User: What chemical problem does this site on a GH16 domain-containing protein from Pseudonocardia pose for a 67-residue minibinder?

Target: MPPTDLTAHLARLLATGVAALLGFVGPGATASPADVPVVRTAAERADSGGERVRRIPAPPRRPATSLRTERETRDLTRRAGSTGDLTRRTTRTGGPTRTAEGRTAATTLGWGTPNREDDFTGGLDGWGLYDGEGHGGNGRRSPDAFSTQGGVLIVTGSPDGTTGGMAWNPGQKYGRWEGRVRAPESDPSYHALLLLWPDAEDWPSGGEVDFMEMSDPDRQNTDMFLHYGSDNSQLHGSVEIDATQWHNWAVEWTPDHIAAFVDGEEWWRTEDTGTLPPGPMHLTIQLDWFPHGGDVRESRMEVDWVRQYDL

Starting binder: MSDDDAEYFLLSARPVKSMKSGRWKLILTLEREDPDGNTEEFEVELDLPEEERRKLDLRNFPFKRRR

Folding the sequences together gives this model.
Amino acid sequence: MPPTDLTAHLARLLATGVAALLGFVGPGATASPADVPVVRTAAERADSGGERVRRIPAPPRRPATSLRTERETRDLTRRAGSTGDLTRRTTRTGGPTRTAEGRTAATTLGWGTPNREDDFTGGLDGWGLYDGEGHGGNGRRSPDAFSTQGGVLIVTGSPDGTTGGMAWNPGQKYGRWEGRVRAPESDPSYHALLLLWPDAEDWPSGGEVDFMEMSDPDRQNTDMFLHYGSDNSQLHGSVEIDATQWHNWAVEWTPDHIAAFVDGEEWWRTEDTGTLPPGPMHLTIQLDWFPHGGDVRESRMEVDWVRQYDL
Amino acid sequence: MSDDDAEYFLLSARPVKSMKSGRWKLILTLEREDPDGNTEEFEVELDLPEEERRKLDLRNFPFKRRR
């Protein structure tokens, strides 16, 4: 067997063997069985030191900083929105927005009328804006990061790590959420998120549902993470889509499942009820800073509207 | 990295949907450990036919890291 890159060759052979173990590989995808190394799972390795679910840094310290931020955000919104007279843009609801907004999960699956919505034409009074330390203690979350323009929420992440996050309290147990988002190409350190966070603030045991997480700087790959259990176990999936364009991101949470959608198409699902959040959850919009060193360019995410539905 | 005594561990798997093609793939995260205990994580990508995607139980392969 000629070596062209022994690590890469072993990786391909290993993947073939693992895929066959999982039942995903068809005929003709295998290399010689003699070349396939033995692959173990974390469970098979338990006596060699134990393997724990990946520790993702603690979610941002949201609740301690939200008391004063709505007044400051209203001031910034007026300054960013110019004269405080955006009536040409704030009267955008003259007809159904669904025909201009592309395909939604709500329409595709018949979710009915939202029980709460925000088209970002009336300020941010309904939101708890974070003001304090950033994700994992990195940078800062500031109401200054938010602005609205023409019915679009803009969250701006600065080169110094000042960015924003905000919570849509109160939550509900169960429900459906959908938001229309675009994110231009961004610095690799800036992640754009729509997520559900526990009303009880009891993370990690209370869970976390990241139904749109964009860590790819080109915004061509978007992740789903479902956090569960006191050890912060996680389930993971991804969708490849050009998220520099407007898309509708959604999550459905029932007693029996969580499913994630983009433009009305399901791209992730779990029916493992032991992984579902135990209590009410609320929508959060964030642009989080994960510094990697080096120069950081200004980045942003844009949100046209969000909607929440009963089951 | 020509160590034929290395051990391999499956750390996680995730399905990935392409909205352009409508196709699925499965990305596996593996860890190679040499006899000295040094480790290296790497990913491997497999085609994932829709029939097999529907059978996938992600609870068997949650997202995990050794450290």

Expert: It mixes strands that offer backbone hydrogen bonds, a leucine-rich helix and scattered charges, so one small fold must suit both polar and oily surfaces. Every structure and binding outcome here is computed, not measured.

User: In the binder, R14 contacts target H236 and S238, L26 meets target F24, and K20 and P62 only graze the target. Does R14Q+K20D+L26Y+P62F make it a weaker binder?

Expert: Yes, it is predicted to be weaker. Q14 keeps both contacts, but Y26 leaves target F24, and binder F9 and F63 lose packing as the pose shifts. Those losses may add up.

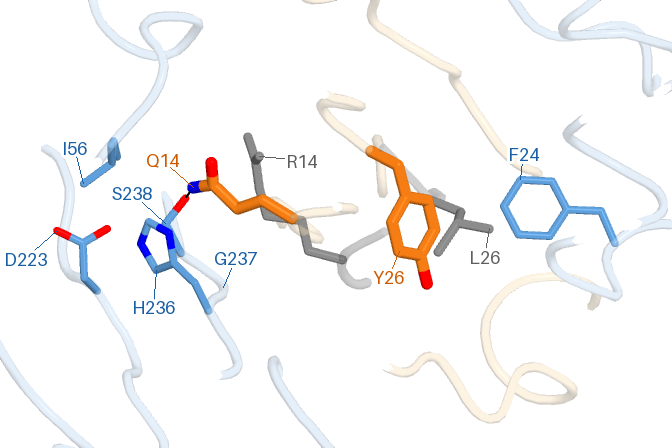
R14Q+L26Y near target F24, H236 and S238, with old side chains gray, new ones orange and target residues blue. Throughout, dashed lines are the polar contacts of just the one model drawn; the text goes by what most predictions agree on, which may be fewer bonds.

User: Binder K17 pairs its backbone with target S238 and E240 and lies against W267, while binder M1 and L48 lack steady contacts. Is M1E+R14F+K17N+L48K likely to hurt the interaction?

Expert: Yes, it likely hurts badly. No reliable pose emerges, so disruption of the strand carrying positions 14 and 17 is only a guess.

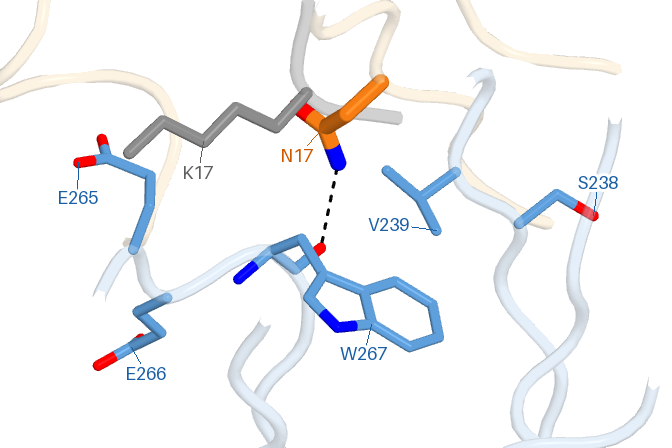
K17N with target S238, E266 and W267.

User: Binder F9 rests on target R40 and R45, E31 salt-bridges that R45, and R66 brushes target E51. Is F9E+R14Q+E31Y+R66V a weaker or stronger partner?

Expert: Weaker, by prediction, in a different pose. E9, Y31 and V66 find no steady partners, and Q14 touches target H236 without the hydrogen bond to S238. These effects cannot be separated.

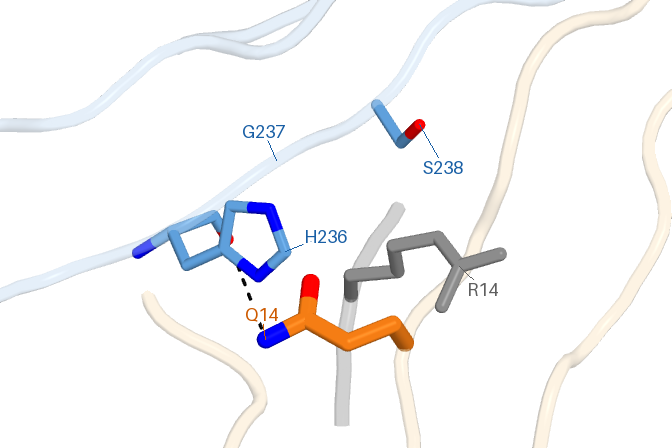
R14Q with target H236, G237 and S238.

User: Binder L28 touches target V18, while L30 and L48 hold no lasting contact. Does L28A+L30M+L48W compromise binding relative to the running best?

Expert: No, predicted binding about matches it. A28 loses its contact, M30 skims target V39, and binder K17 gains packing against target E265. The leucine contact seems dispensable or compensated.

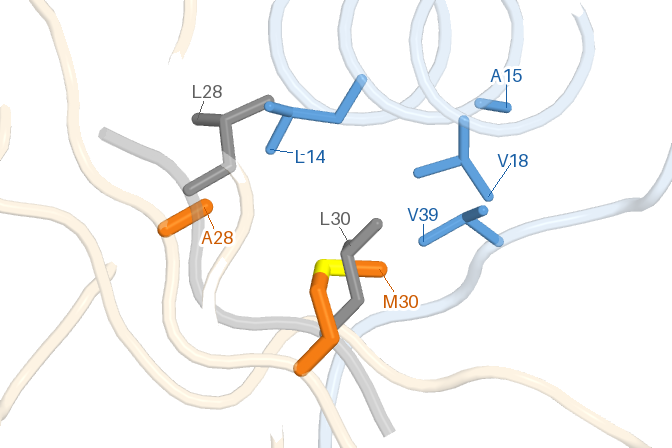
L28A+L30M with target L14, V18 and V39.

User: Binder N60 sits in a loop with no steady partner. Does N60G weaken binding?

Expert: No, modelled binding is essentially unchanged. Glycine has no partner either, and binder F63 slips off target F225 at no apparent cost.

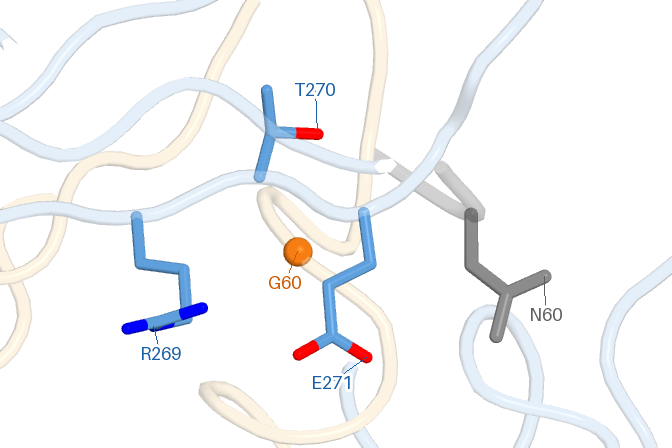
N60G near target R269, T270 and E271, with the old binder overlaid on the new pose.

User: Binder M19 nestles among target V239, I241, V262 and E265. Binder L10 pairs with the backbone of target R40, R59 touches target D272, and S2 is free. Is S2L+L10Q+M19K+R59N likely to hurt?

Expert: Yes, severe harm is predicted, and the binder cannot be placed reliably. A lysine charge in a largely hydrophobic patch is a plausible cause, though M19K is not tested alone.

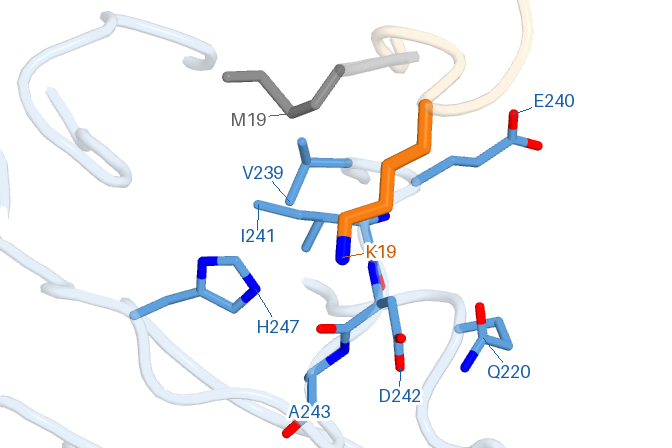
M19K near target V239, E240 and I241, with the variant overlaid on the earlier pose.

User: L58, in the binder's helix, grazes target L235, H236 and W268. Is the L58R variant a weaker or stronger partner?

Expert: Stronger, the prediction suggests, so it replaces the starting design as the running best. R58 only brushes target E271, but binder D57 gains packing against target R269 and a backbone bond with E271. Binder R59 trades target D272 for the backbone of target L22. The benefit probably comes from resettling the helix.

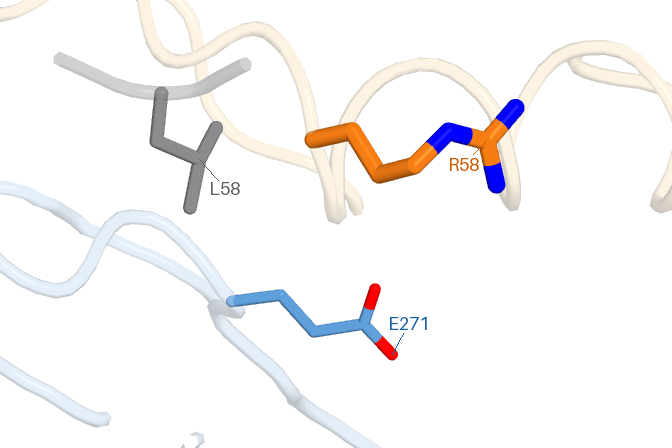
L58R near target E271, with the old binder overlaid on the new pose.

User: Alongside D57, binder L56 touches target F24. Binder T39 skims target R45, and R32 is free. Does R32M+T39W+L56F+D57Y compromise binding?

Expert: No, it is predicted to match the running best, which stays. W39 reaches target R52, F56 keeps target F24, Y57 adds backbone bonds, and R58 salt-bridges target E271. Binder P15 leaves target G237, perhaps offsetting those gains.

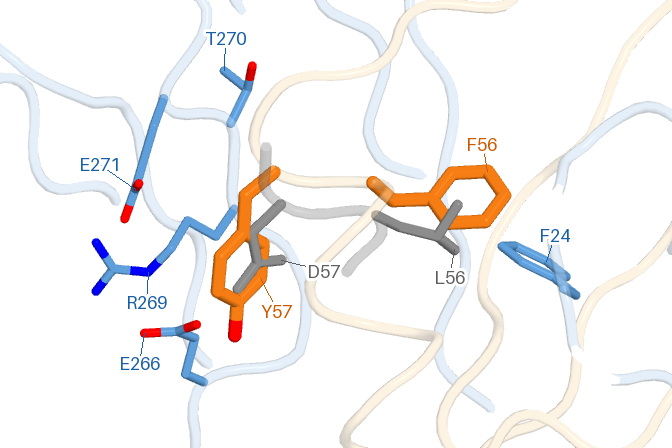
L56F+D57Y with target F24, R269, T270 and E271.

User: Binder P15 lies against target G237 and pairs with the backbone of S238. Does P15D make a weaker binder?

Expert: Yes, a weaker one is predicted. The backbone bond survives, but the packing goes, and binder D57 loses target R269 and E271. Proline's compact, nonpolar ring may fit against glycine better than a carboxylate does.

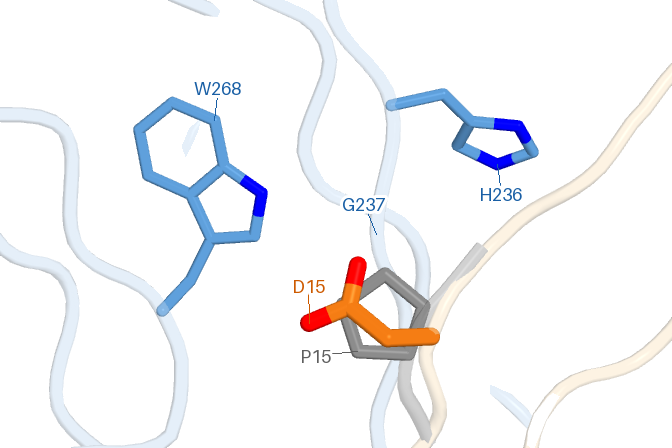
P15D with target H236, G237 and W268.

User: Binder E7 and K25 salt-bridge target R40 and E240 respectively, R14 holds target H236 and S238, and L26 meets target F24. Is E7Q+R14G+K25L+L26F likely to hurt?

Expert: Yes, a large loss is expected, with no trustworthy pose. Removing the salt bridges while putting flexible glycine into a contact strand could explain it.

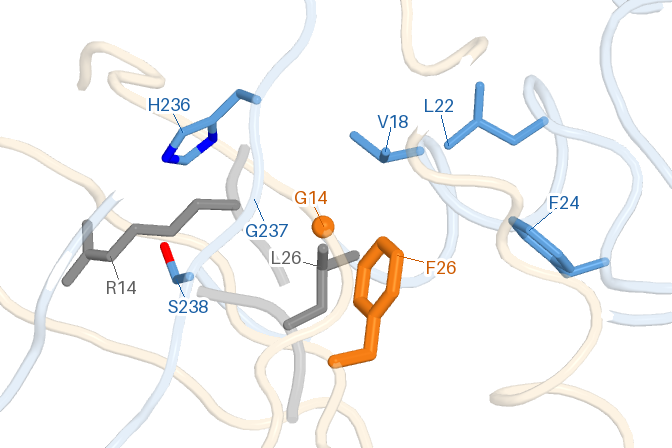
R14G+L26F with target F24, H236 and S238.

User: Returning to the proline against target G237, is P15H a weaker or stronger partner?

Expert: Far weaker, as modelled. H15 keeps the backbone bond to target S238 but leans on W268 instead of G237. Both replacements lose that packing, suggesting proline's shape or rigidity matters.

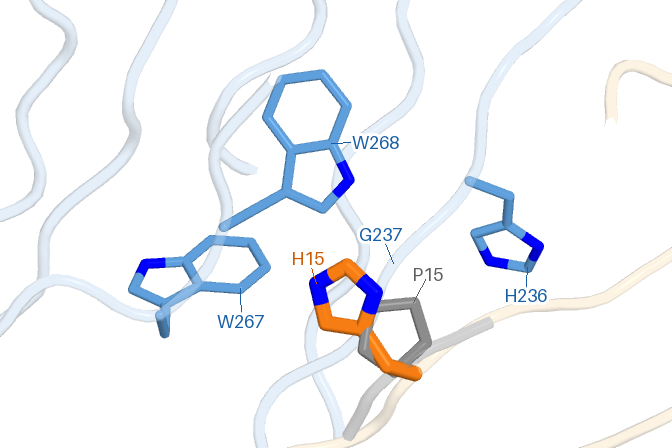
P15H with target G237, W267 and W268.

User: Binder F9 and E31 engage target R45, V16 rests on target S238 and E240, and D57 holds target R269 and E271. Does F9G+V16A+E31K+D57R compromise binding?

Expert: No, computed binding roughly matches the running best, so it is not kept. G9 and K31 disengage, A16 scarcely reaches the target, and binder K25 loses its salt bridge. R57 keeps its partners and adds a backbone bond to target T270, while binder S18 bonds to target E240. The contacts do not fully explain this tolerance.

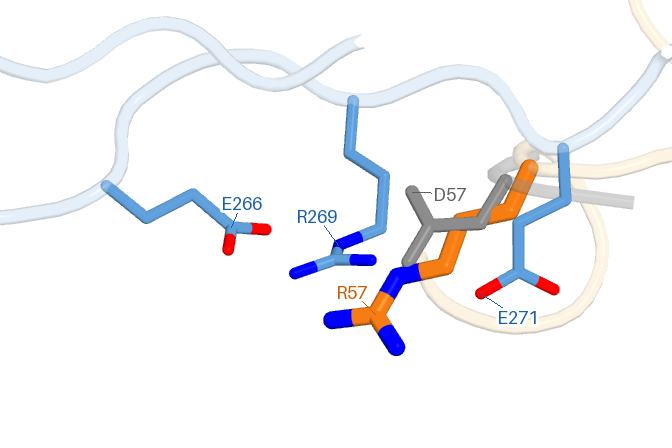
D57R with target E266, R269 and E271.

User: Binder L11 has no steady partner, W24 lies against target W267, and K55 grazes target G23. Does L11W+W24Y+K55L weaken binding?

Expert: No, it is predicted to strengthen it, and all three mutations carry forward. W11 reaches target A42 and R54, Y24 both packs against target W267 and hydrogen-bonds to its backbone, and L55 has no steady contact. Either aromatic could supply the gain.

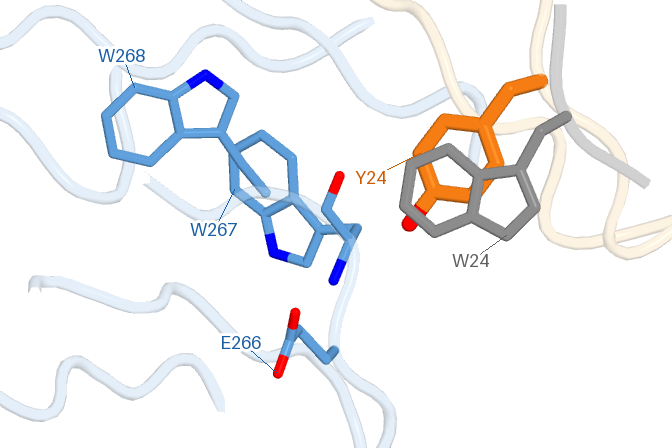
W24Y with target E266, W267 and W268.

User: Binder L56 now has no lasting target contact. Is L56A likely to hurt?

Expert: Yes, the predicted loss is large. A56 touches target F24, but binder D57 loses target R269 and E271, and Y24 loses packing against target W267. Since phenylalanine is tolerated in an earlier combination, hydrophobic bulk here may help position the binder's helix.

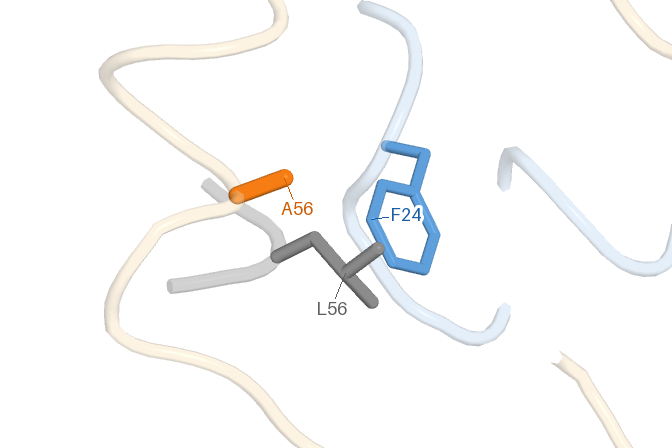
L56A near target F24, with the old binder overlaid on the new pose.

User: Binder K25 salt-bridges target E240, while the tail's R66 and R67 are unengaged. Is K25Y+R66V+R67Q a weaker or stronger partner?

Expert: Much weaker, by prediction. Y25 hydrogen-bonds to target E240, but binder Y24, D57 and P62 all lose contacts. An earlier design tolerates losing this salt bridge, so the wider shift may matter more.

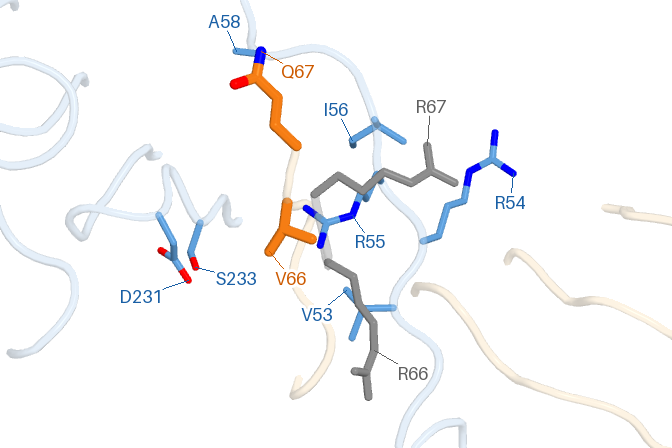
R66V+R67Q near target R54, R55 and D231, with the old binder overlaid on the new pose.

User: Binder L46 is unengaged, R59 brushes target D272, N60 contacts target L235 and T270, and F63 rests on target F225 and Q234. Does L46I+R59W+N60G+F63K compromise binding relative to the running best?

Expert: No, it is a predicted improvement and is kept. I46 meets target L13 and G17, and W59 covers target M1, P2 and P3. G60 only skims target L235, while K63 keeps the backbone bond to target Q234 and touches H236. Binder P49 and L56 also reach the target's leucine-rich helix. Added hydrophobic packing is the likely reason, though no single mutation can take credit.

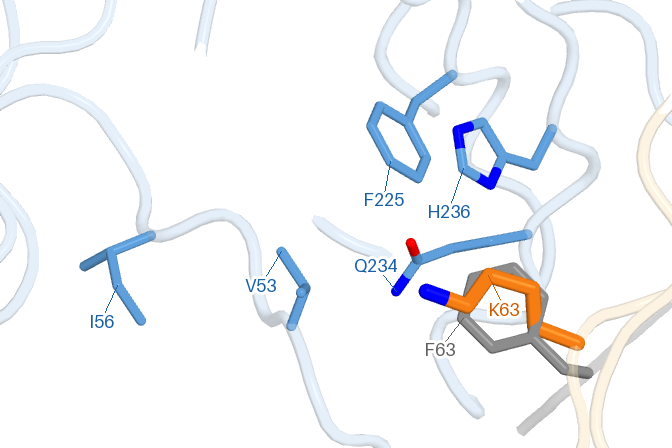
F63K with target F225, Q234 and H236.

User: Which design is best overall?

Expert: That one, with L11W+W24Y+L46I+K55L+L58R+R59W+N60G+F63K. It has a confidently modelled interface and is predicted to bind far better than the start.

Final binder: MSDDDAEYFLWSARPVKSMKSGRYKLILTLEREDPDGNTEEFEVEIDLPEEERRLLDRWGFPKKRRR

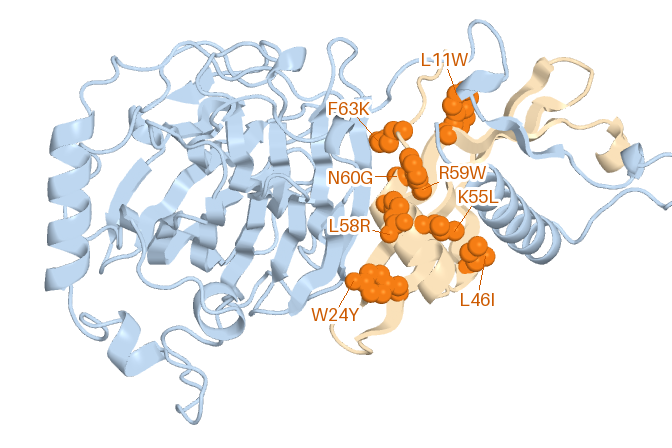
The final complex, with the target pale blue, the binder pale orange and side chains changed from the start as orange spheres.

User: What does this target want from a binder?

Expert: The predictions favor backbone pairing, from binder Y8 and L10 to target R40, and from binder P15, K17 and M19 to target S238 and E240. Proline at 15 has direct support from single mutations. Grouped mutations suggest keeping arginine at 14, lysine at 17 near target E265, hydrophobic methionine at 19, and charged E7 and K25 opposite target R40 and E240.

They also favor aromatics at binder positions 11, 24 and 59, and aliphatic side chains at 46, 55 and 56 against the target's leucine-rich helix, though most arrive in groups. Arginine at 58 helps on its own, apparently through its neighbors.

The predictions argue against shrinking binder L56 to alanine, replacing P15 with aspartate or histidine and, less certainly, putting a charge at 19. Extra contacts alone do not guarantee better predicted binding, and a residue with no steady target contact may still hold the interface in place.